User: The target is a DUF317 domain-containing protein from Streptomyces.

Target sequence: MSEYNIYAGHRQPQAPVVTLAKTLWADLEAAFGIRFSGDADGQSPSFTWRDNERWLSIWVAVPPDLDEPHHSHPARVTANQPDSDAWAHRVFNALEATNRYSLFMIEDDEDLVRTNSELARTQWEDR

Starting minibinder: QRDELERVFEEAVRVYESFMRALEKLVDALEKIPANGGDGSPEDLKRIRRLTFRVLREYYRYQQALKQFLAARRSQ

Predicted complex (target, then binder):
Amino acid sequence: MSEYNIYAGHRQPQAPVVTLAKTLWADLEAAFGIRFSGDADGQSPSFTWRDNERWLSIWVAVPPDLDEPHHSHPARVTANQPDSDAWAHRVFNALEATNRYSLFMIEDDEDLVRTNSELARTQWEDR
Amino acid sequence: QRDELERVFEEAVRVYESFMRALEKLVDALEKIPANGGDGSPEDLKRIRRLTFRVLREYYRYQQALKQFLAARRSQ
Repeated sequence: MSEYNIYAGHRQPQAPVVTLAKTLWADLEAAFGIRFSGDADGQSPSFTWRDNERWLSIWVAVPPDLDEPHHSHPARVTANQPDSDAWAHRVFNALEATNRYSLFMIEDDEDLVRTNSELARTQWEDR
Repeated sequence: QRDELERVFEEAVRVYESFMRALEKLVDALEKIPANGGDGSPEDLKRIRRLTFRVLREYYRYQQALKQFLAARRSQ
């Protein structure tokens, strides 16, 4: 069973990293009509939601990873569903539609499936 | 309520399993480096470096998940 991680960073790098989790939370709750478990005002770097089939979580690396493209994409959105990548693609589409994020999606933390950033693609291929 | 604790625990278990998978991949890659005392290829060394970063990333993720579980347990 494959795991899909969408790594996200601010499209505009001057935005504070601490707001990245709250922005992702708000965008995903709005897009899917869901409520995450977690506290938007707390220091929790992880927020989760699930139903009987789908999993969605947000985690922010503090400090950011040392390597690119992960360093500039410190938020990880995990979007899993049994035997399908459809949920992951729906989540990626929703985040891309906001125009707020640089995004790259990895299958099983091994294979680049999708990105909206030519720089992230080049960094991934050169790593 | 126990729903939050169960959710945080499940996340911690899932992240631990991801860390273990990352570690297994690193060990497998190290075992494939030629045993004749020569250097691995540049591509082998780059792969080892990438897998090492992945192990570190999953370890830090696991530390955070465990911290959240312990905090949630204390709030019970």

All structures and effects on binding here are computed predictions, and none has been checked by experiment.

What happens with R21K and R54K in the binder?

Reply: This variant is predicted to bind more weakly than the starting design, which remains the baseline. On helix 1, R21 forms a salt bridge with target E3, whereas the shorter lysine finds no lasting partner. On helix 2, K54 gains a salt bridge with target D109 but gives up arginine's bridge to E110 and its hydrogen bond to the D109 backbone. Keeping the charges is apparently not enough, though either mutation could be responsible.

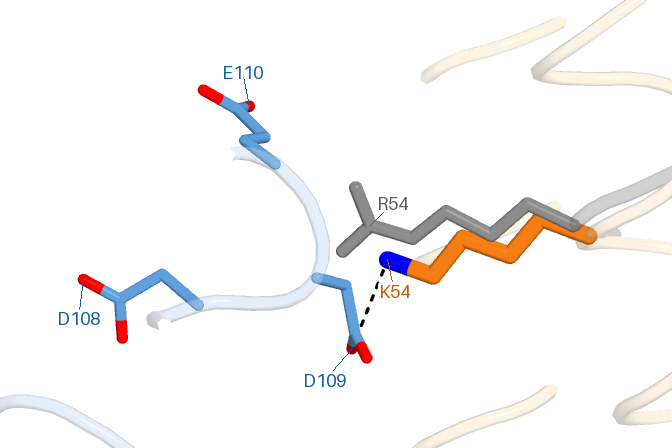
R54K is shown beside target D108, D109 and E110, with the old side chain gray, the new one orange and target residues blue. Throughout, dashed lines are the polar contacts of just the one model drawn; a bond that most other predictions lack is treated as absent in the text.

User: What about F53M with R54Y?

Reply: The pair underperforms in silico and is set aside. F53 rests against target loop residues L66 and D67, while methionine only grazes D67. Y54 still lies against target D109, but it loses the backbone hydrogen bond and, being neutral, the salt bridge to E110. Binder R47 picks up target E110 instead, while binder R57 loses its bridge to target D67.

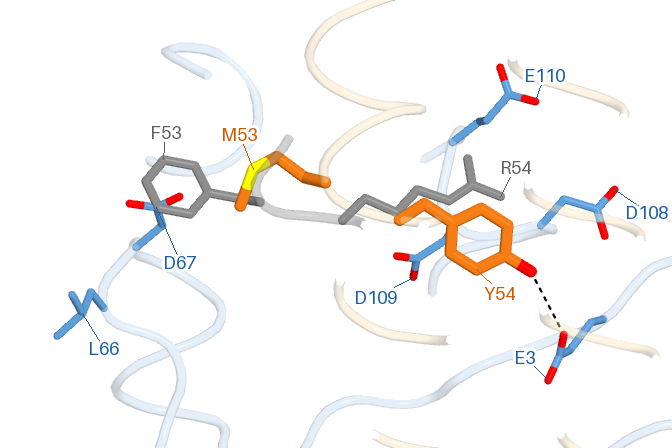
R54Y and F53M are shown with target L66, D67, D109 and E110.

User: How do R47D and R61F fare?

Reply: Predicted binding is about the same, so the baseline stays. Binder position 47 has no stable target contact with either charge. R61 lies on target W59, close to the like charge of target R76. Phenylalanine removes that charge pairing and spreads across target W59, V60, A61 and R76. This looks favorable, and the contacts do not explain why no gain follows.

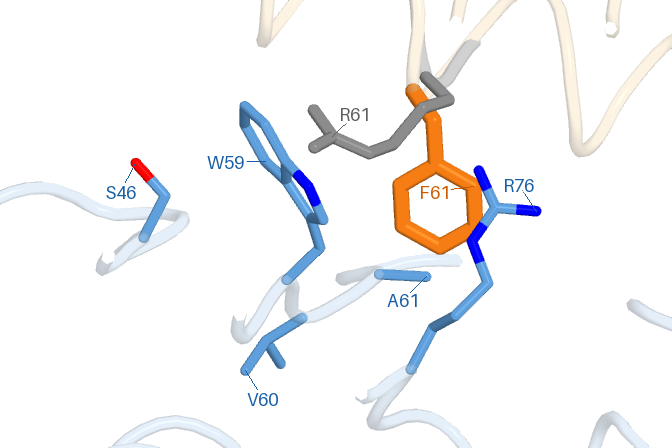
R61F is shown with target W59, V60, A61 and R76.

User: And E11N alone?

Reply: By the model, it is less likely to bind. E11, on helix 1, only brushes target strand residues S46, T48, W55 and S57, while asparagine settles against T48 and W55. The closer contact offers no clear reason for the decline, and E11 is retained.

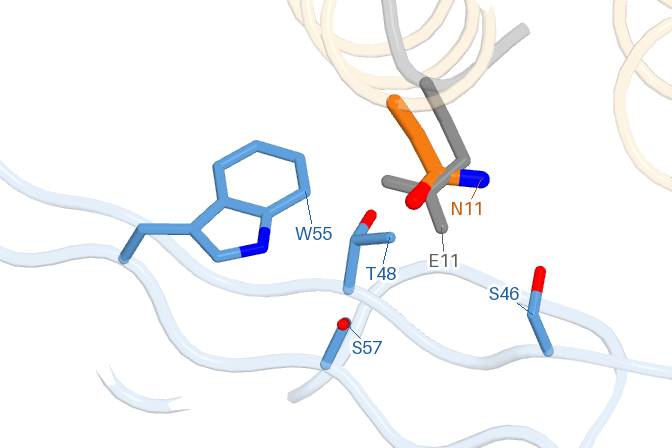
E11N is shown with target S46, T48, W55 and S57.

User: What does E11P do?

Reply: It performs about as well as the baseline in silico and is not adopted. Proline makes only glancing contact with target W59. Elsewhere, binder R54 and R61 gain salt bridges to target D109 and D65 respectively, and binder A65 meets W59. Proline usually strains a helix, so these gains may offset a cost.

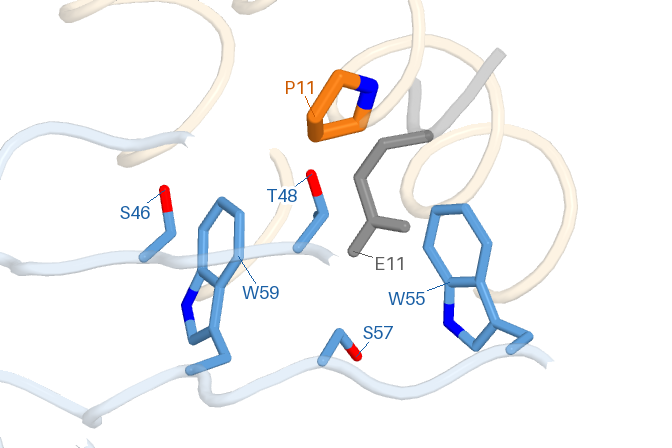
E11P is shown with target T48, W55, S57 and W59.

User: What about R61W together with Q64Y?

Reply: This variant is predicted to bind far more weakly, and the binder shifts on the target. W61 lies against target W59 and R76. Q64 only skims target P45 and W59, whereas Y64 presses on S44 and hydrogen bonds to its backbone. Large rings about one helical turn apart may be hard to fit in the original orientation, but neither can be blamed alone. Both are dropped.

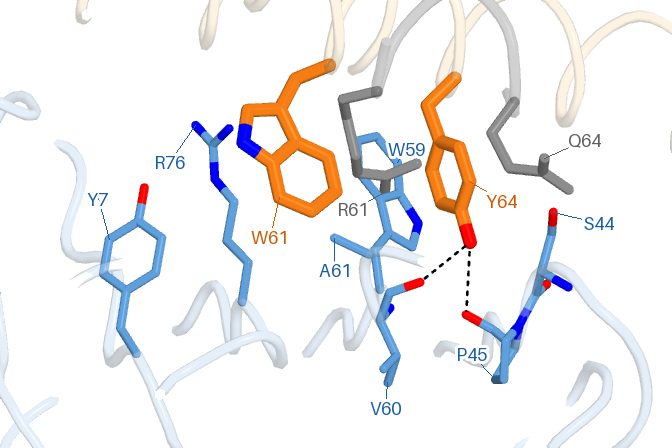
Q64Y and R61W are shown with target S44, P45, W59 and R76.

User: How does Y60R with R61Q compare?

Reply: It outperforms the starting design in silico and becomes the baseline. Y60 hardly reaches target W59. R60 lies along that ring, hydrogen bonds to the backbone of target V62 and P63, and forms a salt bridge with D65. Arginine suits such a site because its long stem can cover an aromatic surface while its charged tip donates hydrogen bonds to the loop.

Q61 keeps the contact with target W59 and hydrogen bonds to target R76, replacing a close approach of positive charges. On helix 1, binder E11 gains a hydrogen bond to target W55 as binder R14 leaves that ring. Both mutations look helpful, although this variant cannot divide the credit.

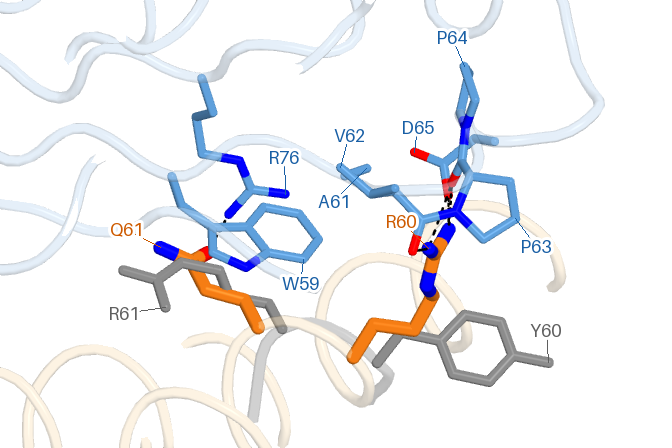
Y60R and R61Q are shown with target W59, V62, P63, D65 and R76.

User: On that baseline, what does R54N do?

Reply: Predicted binding is essentially unchanged, and R54 stays. In this baseline the arginine simply rests against target D109, without its earlier salt bridge to E110. Asparagine scarcely reaches D109, which suggests that neither this packing nor the positive charge is essential here.

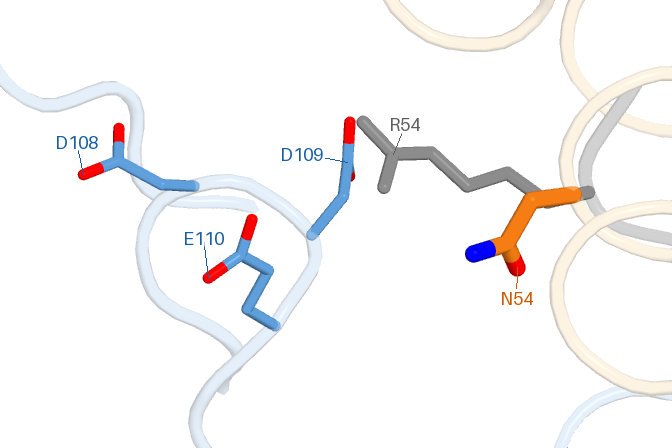
R54N is shown with target D108, D109 and E110.

User: What about R49K and R57L?

Reply: The model finds this variant far less likely to bind, and it is discarded. It cannot be placed reliably on the target, so its contacts are unknown. In the baseline, binder R49 has no persistent partner, while R57 lies against target D65 and H70 and forms salt bridges with D65 and D67. Leucine cannot pair with those acids, making R57L the likelier cause, though it is not isolated.

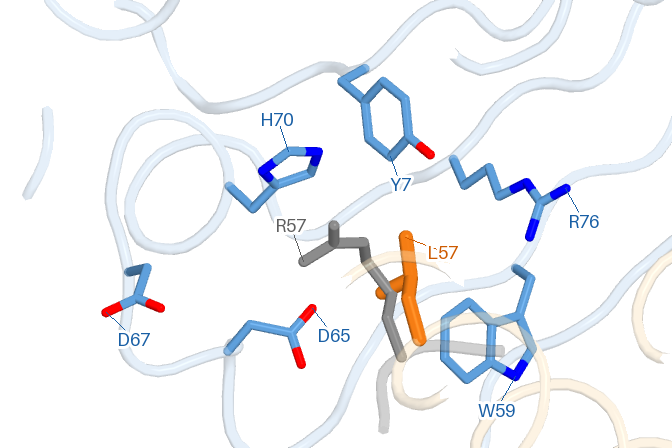
R57L is shown with target D65, D67, H70 and R76.

User: How do R14H and Q61W do together?

Reply: They underperform in silico and are not kept. H14 replaces arginine's salt bridge to target E3 with a hydrogen bond, and binder R21 also loses its bridge to E3. W61 covers target W59, V60, A61 and R76 but lacks glutamine's hydrogen bond to R76. The broader packing seems not to repay the polar interactions lost across both helices.

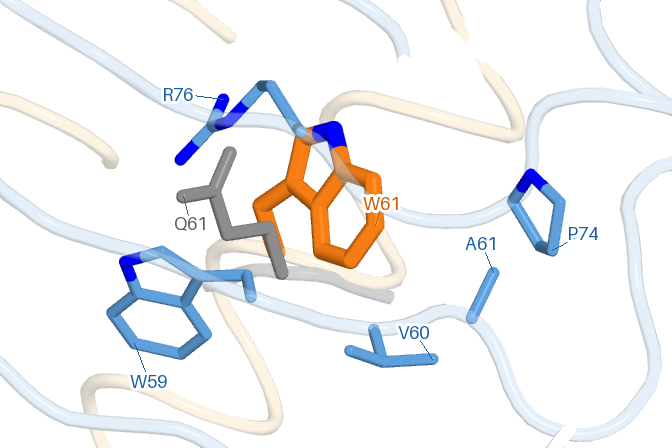
Q61W is shown with target W59, V60, A61 and R76.

User: And R54Y by itself?

Reply: Weaker binding is predicted, so the baseline holds. Tyrosine keeps the contact with target D109 and even adds a hydrogen bond to it, leaving the result unexplained by contacts. Since neutral asparagine is tolerated here, the ring's bulk is a more plausible problem than the lost charge.

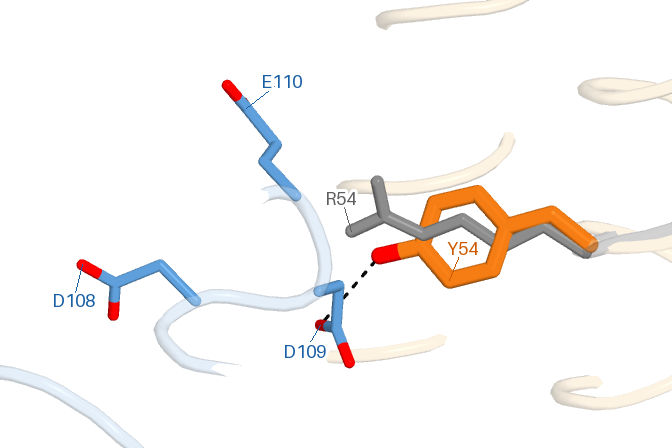
R54Y is shown with target D108, D109 and E110.

User: What happens with R14E?

Reply: It is less likely to bind, by the model, and R14 remains. Arginine pairs with target E3 and touches T78, whereas glutamate lies against target W55. Nearby, binder E10 loses its salt bridge to target R50, and binder E11 its hydrogen bond to W55. Reversing the charge near E3 appears to unsettle this stretch of helix 1.

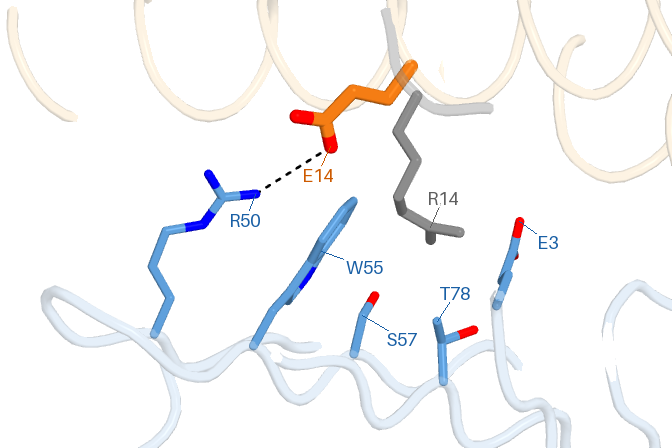
R14E is shown with target E3, R50, W55 and T78.

User: What about E10K with R57K?

Reply: This pair underperforms by a wide margin in silico and is dropped, with no dependable bound arrangement to inspect. E10K puts a positive charge where glutamate pairs with target R50. R57K keeps the charge facing target D65 and D67, but lysine lacks arginine's reach and broad hydrogen-bonding tip. Either change, or both, could account for the loss.

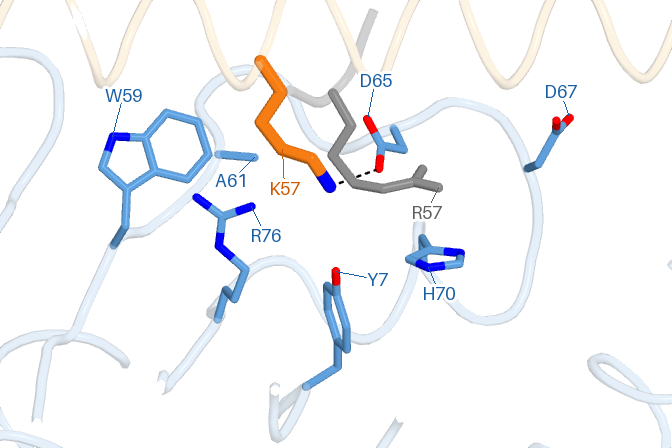
R57K is shown with target D65, D67, H70 and R76.

User: How about R57Y and Q68Y?

Reply: Binding is predicted to be much weaker, and the baseline is unchanged. Again the binder's placement is too uncertain to read contacts. Tyrosine cannot reproduce the salt bridges from R57 to target D65 and D67, and Q68Y replaces a residue that hydrogen bonds to target S46. Every variant lacking R57 fares very poorly, which points to that arginine, although each carries a second mutation.

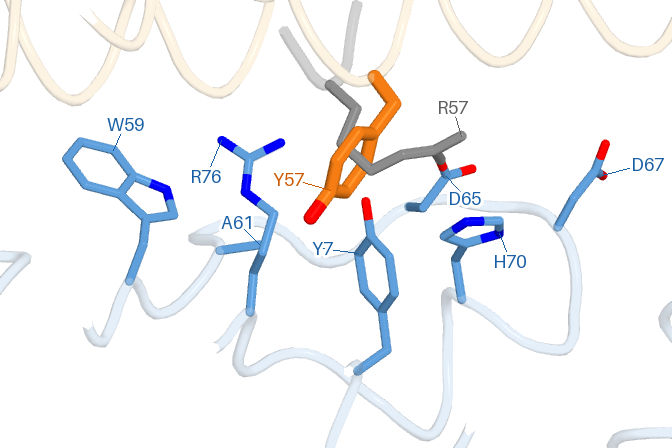
R57Y is shown with target D65, D67, H70 and R76.

User: What does R60Q do?

Reply: It underperforms the baseline in silico, so R60 is kept. Glutamine preserves the hydrogen bonds to the backbone of target V62 and P63, but it rests on A61 instead of W59 and has no salt bridge to D65. The backbone bonds alone seem insufficient to match arginine.

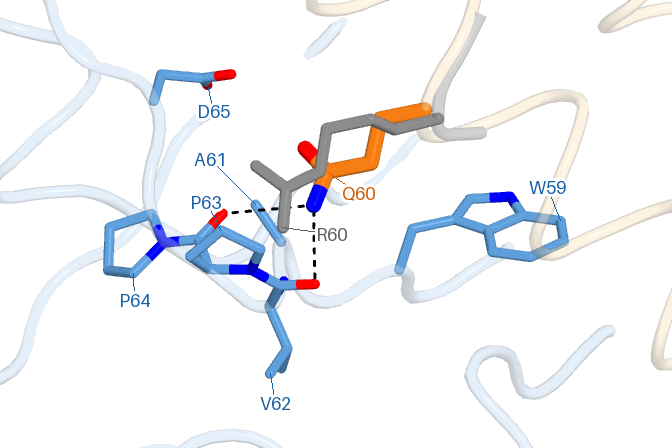
R60Q is shown with target W59, A61, V62, P63 and D65.

User: And K25H with R60M?

Reply: The model rates this variant less likely to bind, and it is not carried forward. K25, on helix 1, forms a salt bridge with target E110, which the mostly neutral histidine hardly reaches. M60 only grazes target W59 and loses the polar bonds to V62, P63 and D65. That agrees with R60Q, though K25H may share the cost.

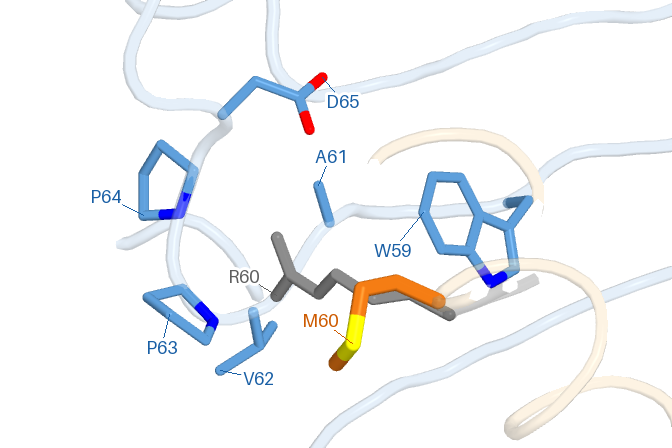
R60M is shown with target W59, V62, P63 and D65.

User: What is the effect of F53L?

Reply: It comes out about level in silico, and F53 stays. Leucine keeps the contact with target D67 but not L66, and binder R57 loses its salt bridge to target D65. An aromatic ring appears dispensable beside this loop.

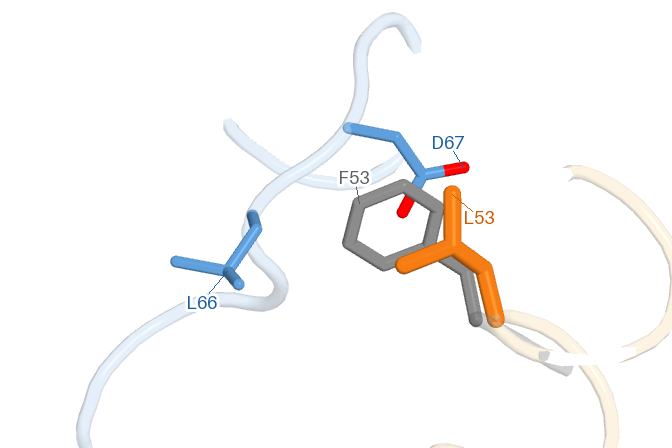
F53L is shown with target L66 and D67.

User: How does Q64H fare?

Reply: It is predicted to bind more tightly and becomes the baseline. Q64 rests against target S44 and W59. Histidine keeps those contacts, extends to S46, and hydrogen bonds to S44 and S46. Its compact ring can both donate and accept hydrogen bonds, which probably suits the serines beside W59. The gain comes even though binder R7 loses contact with target R50 and binder R57 loses its bridge to target D65.

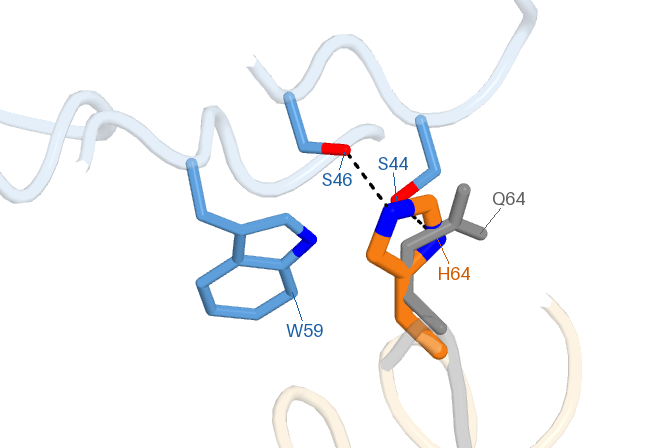
Q64H is shown with target S44, S46 and W59.

User: What about R7D?

Reply: This mutation underperforms in silico and is not adopted. Aspartate keeps the hydrogen bond to target S37 and adds a salt bridge with target R50, while binder R57 regains its bridge to D65. However, arginine's packing against target W55 disappears, as does the hydrogen bond from binder H64 to target S44. Those losses may outweigh the added charge pairing.

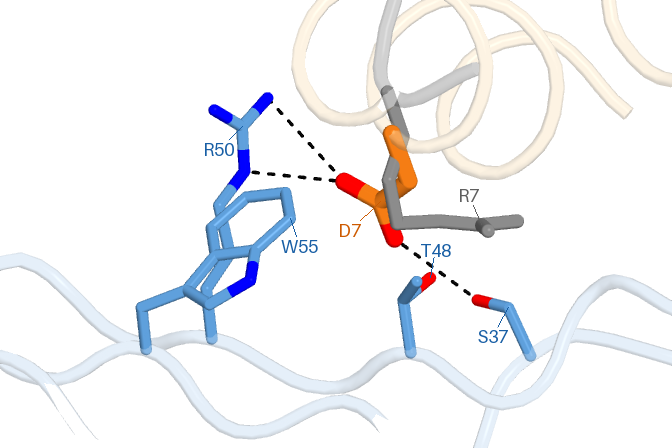
R7D is shown with target S37, T48, R50 and W55.

User: Which design is best overall?

Reply: The design carrying Y60R, R61Q and Q64H far outperforms the start in silico, and its interface is modeled with confidence.

Final sequence: QRDELERVFEEAVRVYESFMRALEKLVDALEKIPANGGDGSPEDLKRIRRLTFRVLREYRQYQHALKQFLAARRSQ

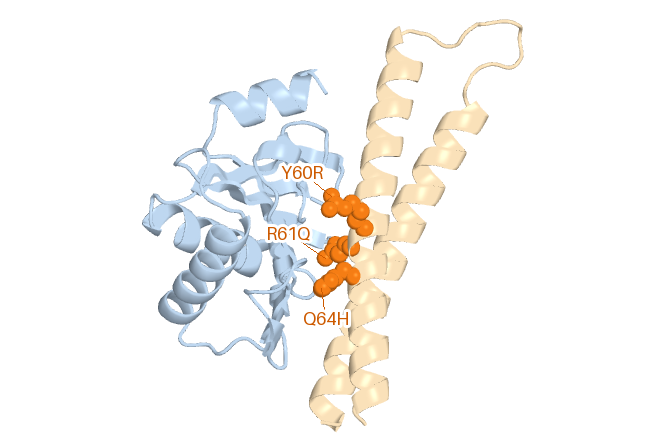
The final complex is shown with the target pale blue, the binder pale orange and the side chains changed by Y60R, R61Q and Q64H as orange spheres.

User: What does this target want from a binder?

Reply: The predictions favor a helix 2 that combines packing with polar bonds around target W59 and the neighboring acidic loop. That means arginine at binder position 57 for target D67 and H70, and arginine at 60 for W59, D65 and the loop backbone. A neutral glutamine at 61 suits target R76, and a histidine at 64 suits target S44 and S46.

On helix 1, the favored design matches charges: R14 and R21 face target E3, E10 faces target R50, and K25 faces target E110, while R7 rests on target W55. The binder has some latitude for leucine at 53 or asparagine at 54.

The predictions argue against replacing binder R60, placing acids at 7 or 14, asparagine at 11, or tyrosine at 54. On the evidence of paired mutations only, they also discourage replacing R57 or placing tryptophan at 61.